# Nanobody substitutions against Small hydrophilic protein

The target is Small hydrophilic protein: MTEVFEQELRAQLALARRALLEARDAEDDHGAQAHAGRIAGLLRIAEQHGIAVPSRSGTEPEPQKES

The starting nanobody, numbered sequentially along its chain: EVQLVESGGGLVQPGGSLRLSCAASGRSIRYYNLAWYRQAPGKGRELVAGITYDGSTDYADSVKGRFTISRDNAKNTLYLQMNSLRPEDTAVYYCAAQDITDAGGSGFREEYFPYWGQGTLVTVSS

Here is the predicted structure of the unmutated complex.
């Protein structure tokens, strides 16, 4: 149960991060602002629930745990 | 990758003011959260102030009301205005940055910041 919520949160975070990177590449400032806000909201939720999230990099599936 | 260079440190008398700058290069800081940390001799590094990519700020209790963090995305620069300086503010001040696409959490914990400047010394002494 907790693992499913954490997994979904991390998946949504990964999508929002990719979307921001794409918006930056396209010079889409409105889209970039929206995606940045979503990232911030997801990180706040993760902090509130003690969920560790991966840093963006090339090697994410390492994260875990503990929370 | 983003590189950070602090400047503006120096010797100042108690009650004086000083303004630190942190010039960023290599990447725009538009979507970066930024912070100032300091480390006094023989002590651990502590958060002084942080500012999010959209301008929200947070301050250590010891500096609240005296220091002001700000950012200028057009100049790719972070600032710290320090007023009413005290001897206990003596430290090396560091600029730190995190790309929000790579942030490991909410807030301004030291471990969330992968990019750091080399520091600028502030000495507050009579």

Every structure and binding effect described here is a computer prediction, not a measurement.

## Design 1: Tyr31Ile + Gly105Val

Does Tyr31Ile + Gly105Val give the target a stronger predicted partner than the starting nanobody?

Result: No, a weaker one. In CDR1, binder Tyr31 lies against target Arg24, Ala32 and Ala36 and hydrogen-bonds to Asp29 and the Gln33 backbone. In CDR3, binder Gly105 only grazes target Leu43 and Val53. The variant cannot be placed reliably, but isoleucine's lack of a hydroxyl may contribute. The starting nanobody stays.

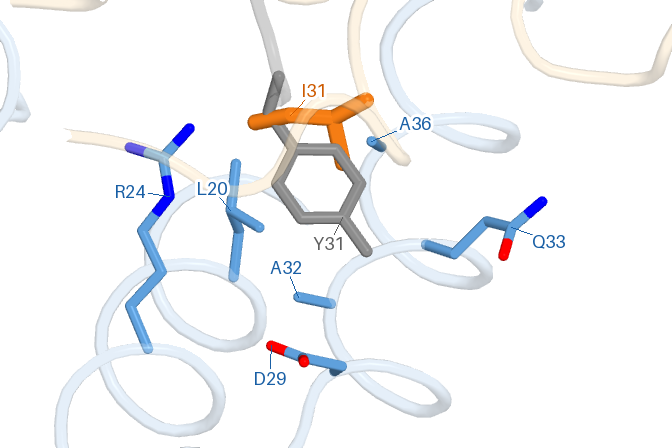
Tyr31Ile, with the old side chain gray, the new one orange, and target residues including Arg24, Asp29 and Gln33 blue. Each close-up shows one of several predicted models, with close polar atoms joined by dashes; the text goes by what most predictions agree on, which may be fewer bonds.

## Design 2: Arg30His + Ser106Asn

Does the Arg30His + Ser106Asn variant lose predicted affinity for the target?

Result: Yes, predicted affinity is lost, and the pair is dropped. Binder Arg30 forms a salt bridge with target Asp29, while binder Ser106 rests on target Leu43 and Arg44. Histidine, shorter and mostly neutral, probably replaces arginine poorly, although the new geometry is uncertain.

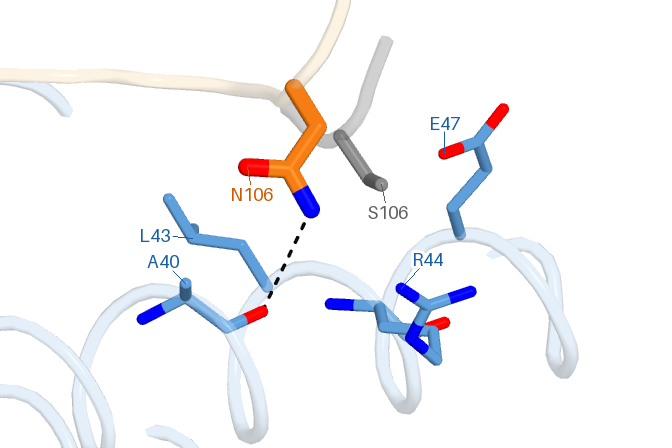
Ser106Asn beside target Leu43, Arg44 and Glu47.

## Design 3: Tyr53Ser + Ser106Val

Is there any predicted binding penalty from Tyr53Ser + Ser106Val?

Result: Yes, a penalty is predicted, so neither is kept. In CDR2, binder Tyr53 covers target Ala36 and hydrogen-bonds to the backbone of Ala36 and Gly37. Serine may be too short to reach this helix. Valine also removes the hydroxyl at binder position 106, and no dependable model shows where either side chain settles.

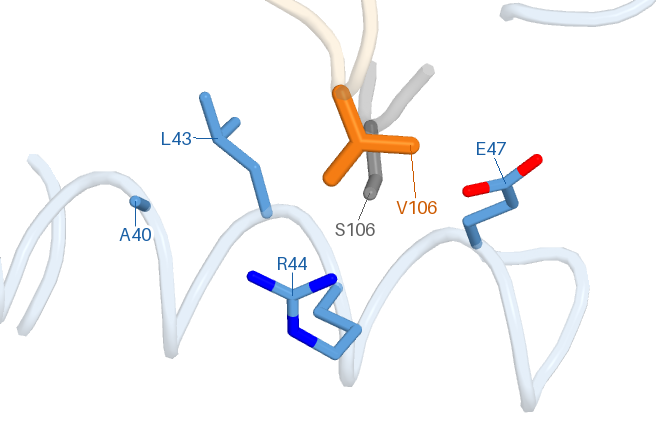
Ser106Val with target Ala40, Leu43, Arg44 and Glu47.

## Design 4: Asp99Glu + Gly105Arg

Assume Asp99Glu + Gly105Arg is introduced. Is binding predicted to drop?

Result: Yes, it is predicted to drop, and the start is retained. Binder Asp99 makes a salt bridge with target Arg24. Glutamate keeps the charge but lengthens the side chain, while arginine puts bulk and charge where glycine had neither. Either could disturb CDR3, though the variant's contacts are unresolved.

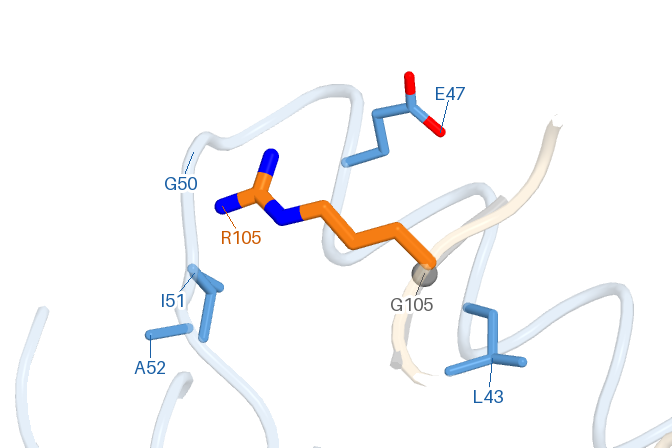
Gly105Arg near target Leu43, Glu47 and Ile51.

## Design 5: Tyr32Ile + Asp102His

Does Tyr32Ile + Asp102His make a stronger predicted partner than the best design so far?

Result: No, a roughly equivalent one, which is not adopted. Binder Tyr32 has no persistent target contact, whereas binder Asp102 touches target Arg56 and hydrogen-bonds to its backbone. The tie suggests some tolerance at these positions, but there is no trustworthy bound structure to explain it.

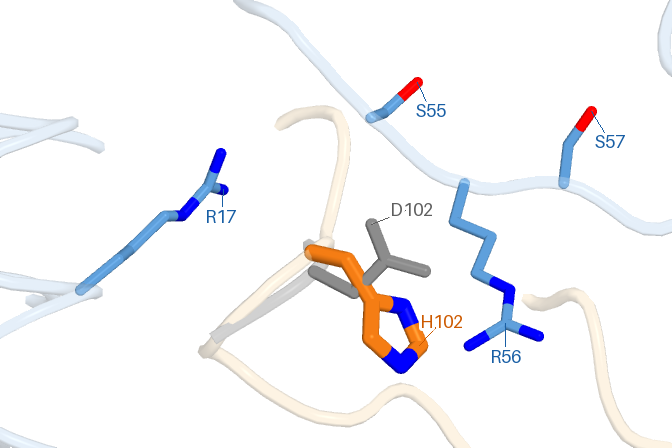
Asp102His among target Arg17, Ser55, Arg56 and Ser57.

## Design 6: Gly107Pro + Tyr112His

Does Gly107Pro + Tyr112His cost the nanobody computed affinity?

Result: Yes, computed affinity falls, and both are discarded. Binder Tyr112 hydrogen-bonds to target Glu47, which the shorter histidine might not reach. Binder Gly107 makes no lasting contact, yet proline could restrict the loop's shape. Both ideas are tentative because the variant's placement is unclear.

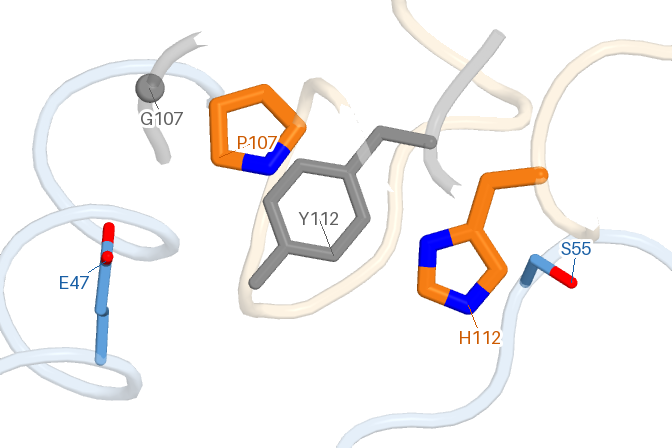
Gly107Pro + Tyr112His with target Glu47 and Ser55.

## Design 7: Arg30Tyr + Thr101Tyr

Any modelled binding penalty from Arg30Tyr + Thr101Tyr?

Result: Yes, a modelled penalty, so the start stands. Tyrosine cannot reproduce binder Arg30's salt bridge with target Asp29. Binder Thr101 sits against target Leu20 and Leu21, with its backbone hydrogen-bonded to Arg17, and an aromatic ring may be too large there. No reliable pose confirms this.

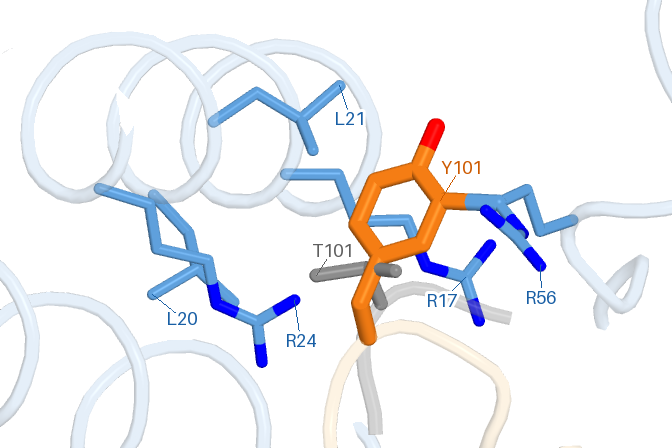
Thr101Tyr beside target Arg17, Leu20 and Leu21.

## Design 8: Asp99Trp + Ile100Leu

Suppose the nanobody carries Asp99Trp + Ile100Leu. Is binding expected to fall?

Result: Yes, it is expected to fall, and the pair is set aside. Tryptophan removes the charge that pairs binder Asp99 with target Arg24, a plausible cost. Leucine reshapes binder position 100, where isoleucine meets target Leu20 and Ala36. The new contacts are uncertain, and the two effects cannot be separated.

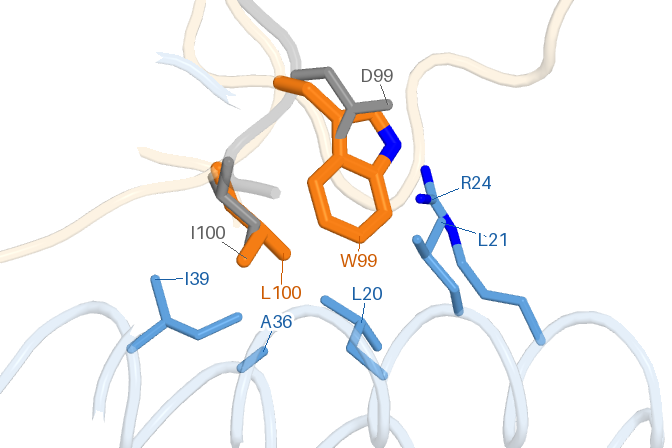
Asp99Trp + Ile100Leu laid onto the earlier design's pose, near target Leu20, Arg24 and Ala36.

## Design 9: Thr101Asp + Asp102Ser

Does Thr101Asp + Asp102Ser offer the target a stronger predicted partner?

Result: No, a weaker one, and the start remains. Aspartate at binder position 101 would bring a charge against target Leu20 and Leu21, which is probably unfavorable. Serine may also alter the contact between binder position 102 and target Arg56. The modelled complex is too uncertain to tell.

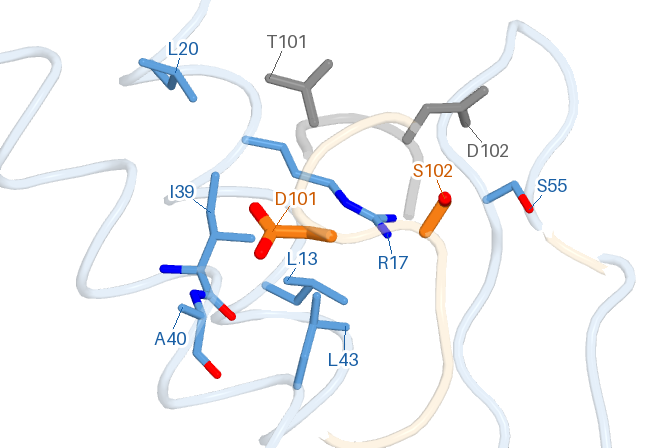
Thr101Asp + Asp102Ser overlaid on the earlier design's pose, with target Arg17, Leu20 and Ile39.

## Design 10: Tyr53Trp + Thr101Val

Does the Tyr53Trp + Thr101Val variant lose predicted affinity?

Result: No, it gains a great deal of predicted affinity and becomes the best design so far. Binder Trp53 gives up tyrosine's hydrogen bonds but spreads across target Gln33, Ala36 and Gly37. Binder Val101 keeps the backbone bond to target Arg17 and the contacts with Leu20 and Leu21, and now also leans on Arg17. A broad ring plausibly suits a flat alanine-glycine patch, and a methyl should suit leucines better than a hydroxyl, but neither substitution is tested alone.

Other hydrogen bonds shift too. Binder Tyr31 gains one to the target Asp29 backbone, binder Ser106 replaces Tyr112 as the partner of target Glu47, and binder Asp102 loses one to the target Arg56 backbone.

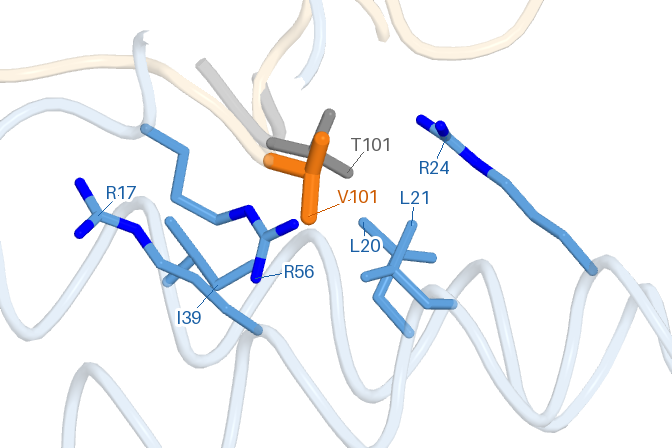
Thr101Val with target Arg17, Leu20 and Leu21.

## Design 11: Tyr31Leu + Gly105Leu

Does adding Tyr31Leu + Gly105Leu bring any predicted binding penalty?

Result: Yes, a penalty is predicted, so design 10 stays. Binder Leu31 still touches target Ala32 and Ala36 but loses tyrosine's hydrogen bonds to Asp29 and Gln33. Binder Leu105 reaches target Ala46, Glu47 and Val53, while binder Trp53 and Ser106 leave target Gln33 and Leu43, respectively. The added packing apparently fails to repay these losses.

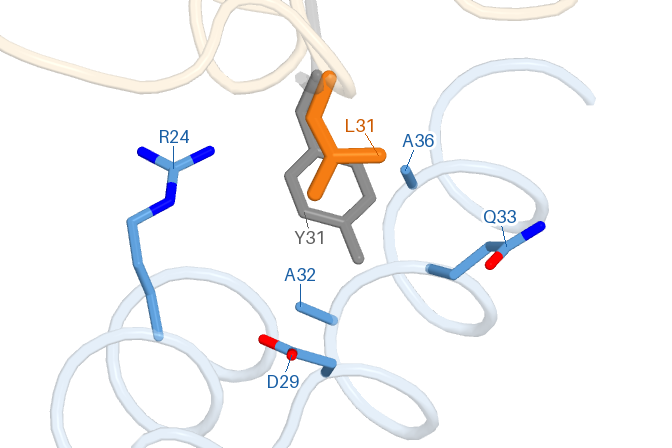
Tyr31Leu beside target Asp29, Ala32, Gln33 and Ala36.

## Design 12: Gly104Asn + Ser106Ile

Assume Gly104Asn + Ser106Ile is added. Is binding predicted to drop?

Result: No, it is predicted to rise, and both are carried forward. Binder Gly104 only brushes the target, whereas Asn104 settles against target Val53. Binder Ile106 stays on target Leu43 and Arg44 but gives up the hydrogen bond to Glu47. A backbone bond between binder Asp102 and target Arg56 also goes, so fuller packing may outweigh the lost polar contacts.

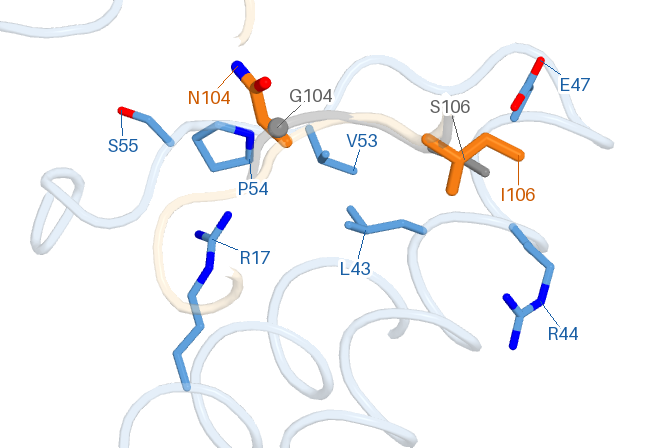
Gly104Asn + Ser106Ile near target Leu43, Arg44, Glu47 and Val53.

## Design 13: Tyr31Lys + Trp53Val

Does Tyr31Lys + Trp53Val yield a stronger predicted partner than the best design so far?

Result: No, a much weaker one, and design 12 is retained. Binder Tyr31 and Trp53 together cover the target helix around Ala32, Gln33, Ala36 and Gly37, with the tyrosine hydrogen-bonded to Asp29. Removing both rings probably strips away much of that coverage, though the variant has no well-defined pose.

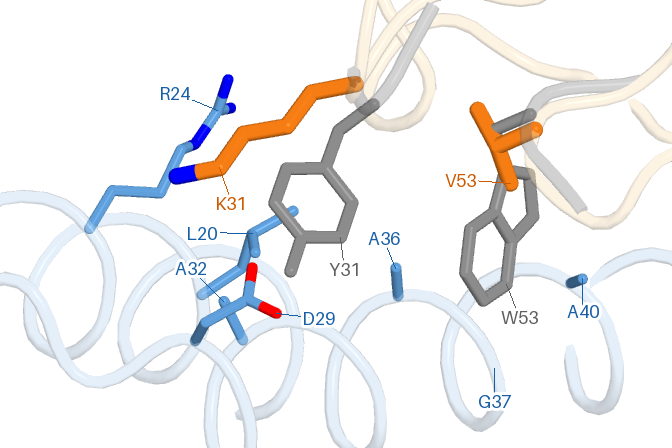
Tyr31Lys + Trp53Val placed on the earlier design's pose, with target Asp29, Ala32, Ala36 and Gly37.

## Design 14: Asn104Val + Ile106Thr

Does the Asn104Val + Ile106Thr variant lose computed affinity?

Result: No, it gains computed affinity and is now the best design so far. Binder Val104 keeps the contact with target Val53 and extends to Ser55 and Pro61 in the same loop. Binder Thr106 holds target Leu43 and Arg44 while restoring packing and a hydrogen bond with Glu47. Threonine may combine isoleucine's branching with serine's hydroxyl, but the gain belongs to the pair.

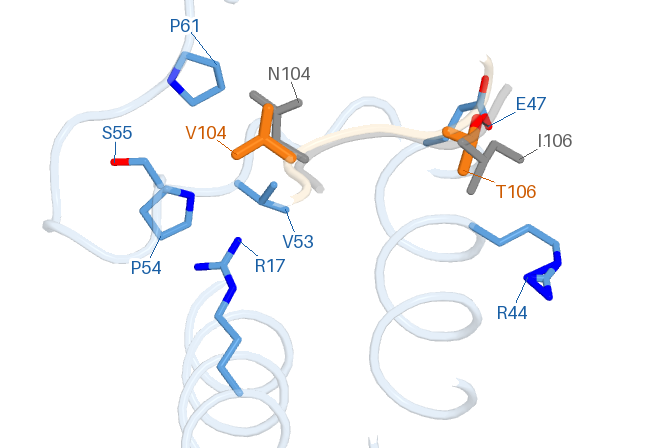
Asn104Val + Ile106Thr among target Arg44, Glu47, Val53, Ser55 and Pro61.

## Design 15: Val101Asp + Asp102Gln

Any predicted binding penalty from Val101Asp + Asp102Gln?

Result: Yes, a large predicted penalty, so neither is kept. The salt bridge with target Arg56 moves from binder position 102 to Asp101, and Gln102 merely touches that arginine. Binder Asp101 loses valine's contact with target Leu20, and binder Arg27 ends up near the like-charged target Arg24. As in design 9, a charge beside the leucines looks costly, even with a salt bridge.

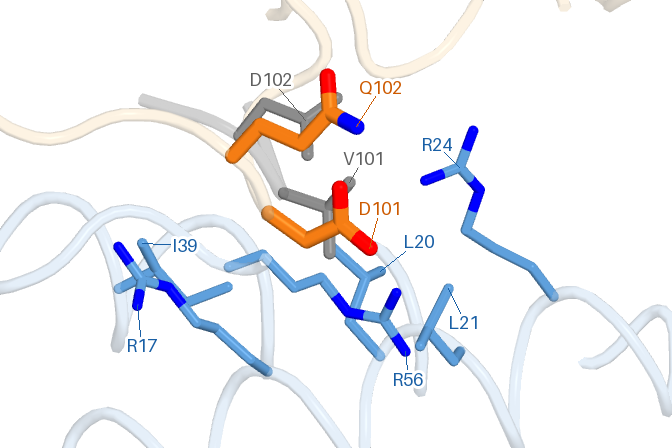
Val101Asp + Asp102Gln with target Arg17, Leu20, Leu21 and Arg56.

## Design 16: Ile100Tyr + Gly105Ile

Suppose Ile100Tyr + Gly105Ile is introduced. Is binding expected to weaken?

Result: Yes, it is expected to weaken sharply, and design 14 stays. Binder Ile100 contacts target Ile39, while Tyr100 adds Ala36, Ala40 and a hydrogen bond to the Ala40 backbone. Binder Ile105, like glycine, only skims the target. Binder Thr106 gains a backbone bond to target Glu47, and binder Trp53 loses target Gly37. These contacts do not explain so large a decline.

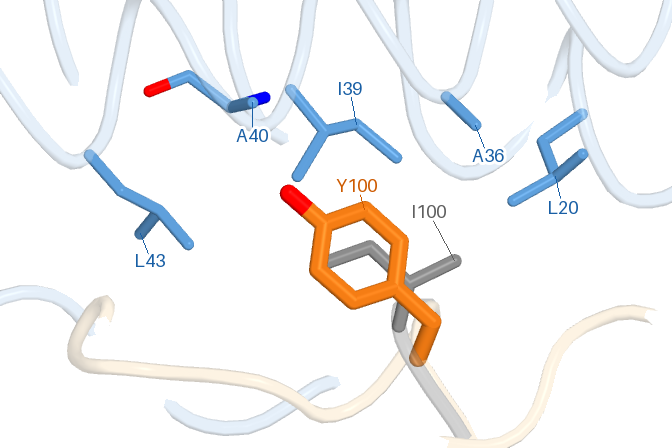
Ile100Tyr beside target Ala36, Ile39 and Ala40.

## Design 17: Ala103Ile + Thr106Lys

Does Ala103Ile + Thr106Lys give the target a stronger modelled partner?

Result: No, a far weaker one, which is discarded. Binder Ile103 keeps alanine's backbone bond to target Arg17 and adds contact with Leu43. Binder Lys106, however, loses threonine's packing and hydrogen bond, hardly reaching target Glu47 despite its opposite charge. Binder Ile100 gains target Leu20, but binder Tyr31 loses its packing on target Gln33 and Ala36 and its bond to the Asp29 backbone. The extra bulk may shift the whole interface.

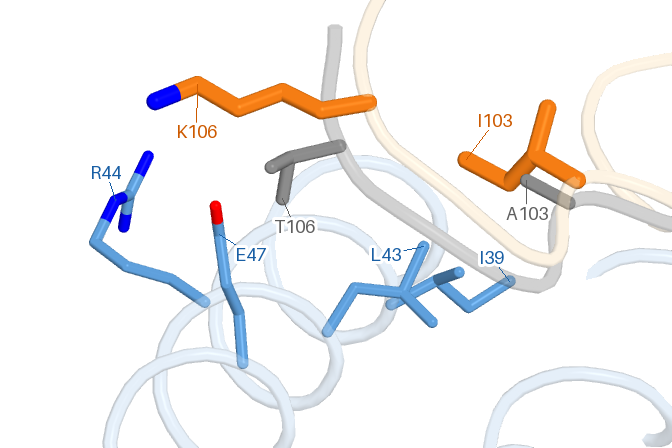
Ala103Ile + Thr106Lys with target Ile39, Leu43, Arg44 and Glu47.

## Design 18: Tyr31Arg + Asp102Met

Is predicted affinity lost with Tyr31Arg + Asp102Met?

Result: Yes, the predicted loss is large, and the pair is dropped. Binder Arg31 forms a salt bridge with target Asp29 and keeps Ala32 and Ala36, but lacks tyrosine's contacts with Arg24 and Gln33. Target Arg56 loses its salt bridge to binder position 102 and its packing with binder Val101. The new bridge, and new contact between binder Trp53 and target Ala40, seem insufficient compensation.

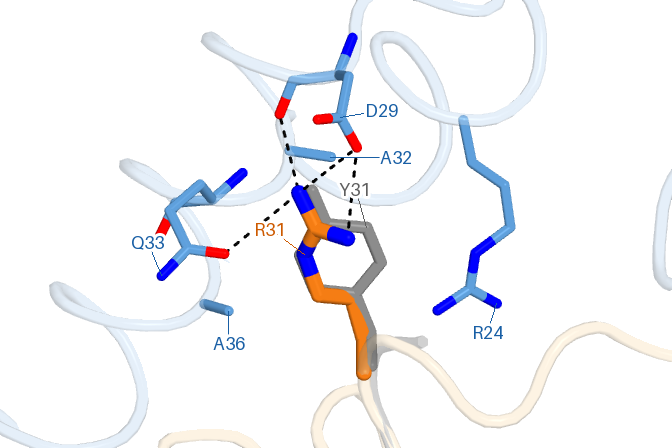
Tyr31Arg near target Arg24, Asp29, Ala32 and Ala36.

## Design 19: Trp53Asn + Val104Ala

Is there any computed binding penalty from Trp53Asn + Val104Ala?

Result: Yes, a heavy computed penalty, so neither is adopted. Where tryptophan covers target Gln33, Ala36 and Gly37, binder Asn53 only grazes Ala36. Binder Ala104 keeps target Val53 and Ser55 but loses Pro61. Target Ala36 trades binder Tyr31 for Ile100, and binder Asp102 gains packing against target Arg56. The smaller side chains probably leave too much surface uncovered.

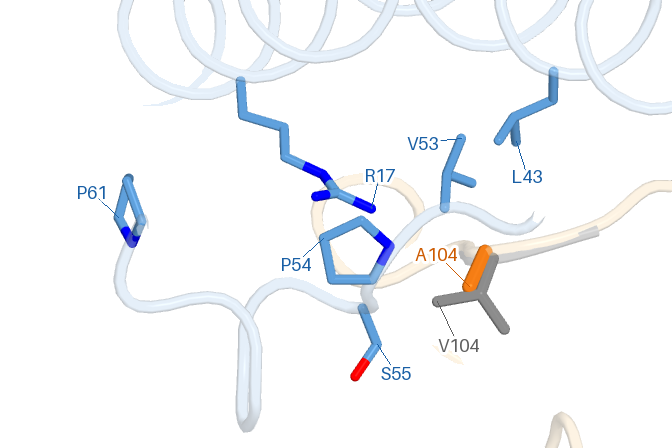
Val104Ala beside target Val53, Ser55 and Pro61.

## What this target wants from a binder

Design 14 is the best overall and is predicted to bind far better than the start, from which it differs by Tyr53Trp + Thr101Val + Gly104Val + Ser106Thr.

Its sequence: EVQLVESGGGLVQPGGSLRLSCAASGRSIRYYNLAWYRQAPGKGRELVAGITWDGSTDYADSVKGRFTISRDNAKNTLYLQMNSLRPEDTAVYYCAAQDIVDAVGTGFREEYFPYWGQGTLVTVSS

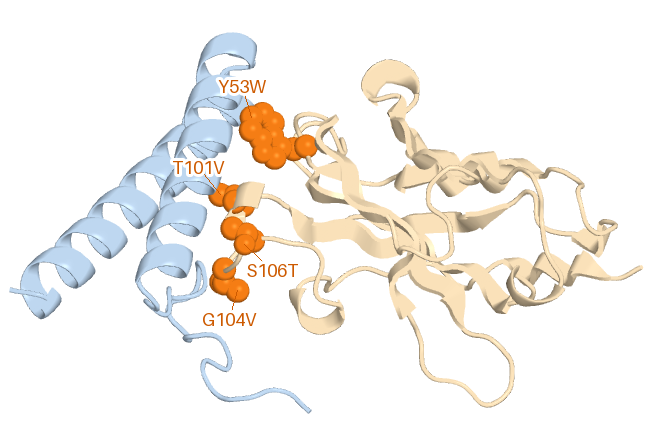
The whole final complex, with the target pale blue, the binder pale orange and the side chains that differ from the start as orange spheres.

The final interface is modelled with confidence, but substitutions come in pairs, so preferences at single positions are inferences. The predictions favor aromatic rings on the target helix around Ala36: binder Trp53 for breadth, and binder Tyr31 for packing and hydrogen bonding to target Asp29.

In CDR3 they favor compact, branched side chains: Ile100 on target Ile39, Val101 on target Leu20 and Leu21, Val104 on the target loop, and Thr106 on target Leu43 and Arg44, with a hydroxyl for Glu47. Binder Arg30, Asp99 and Asp102 supply opposite charges for target Asp29, Arg24 and Arg56, respectively, while the binder backbone at 101 and 103 holds target Arg17.

The predictions disfavor designs that replace binder Arg30, Tyr31 or Asp99, shrink position 53, put a charge at 101 or 106, or enlarge Gly105. An extra salt bridge or hydrogen bond does not guarantee better predicted binding, particularly when existing packing is lost.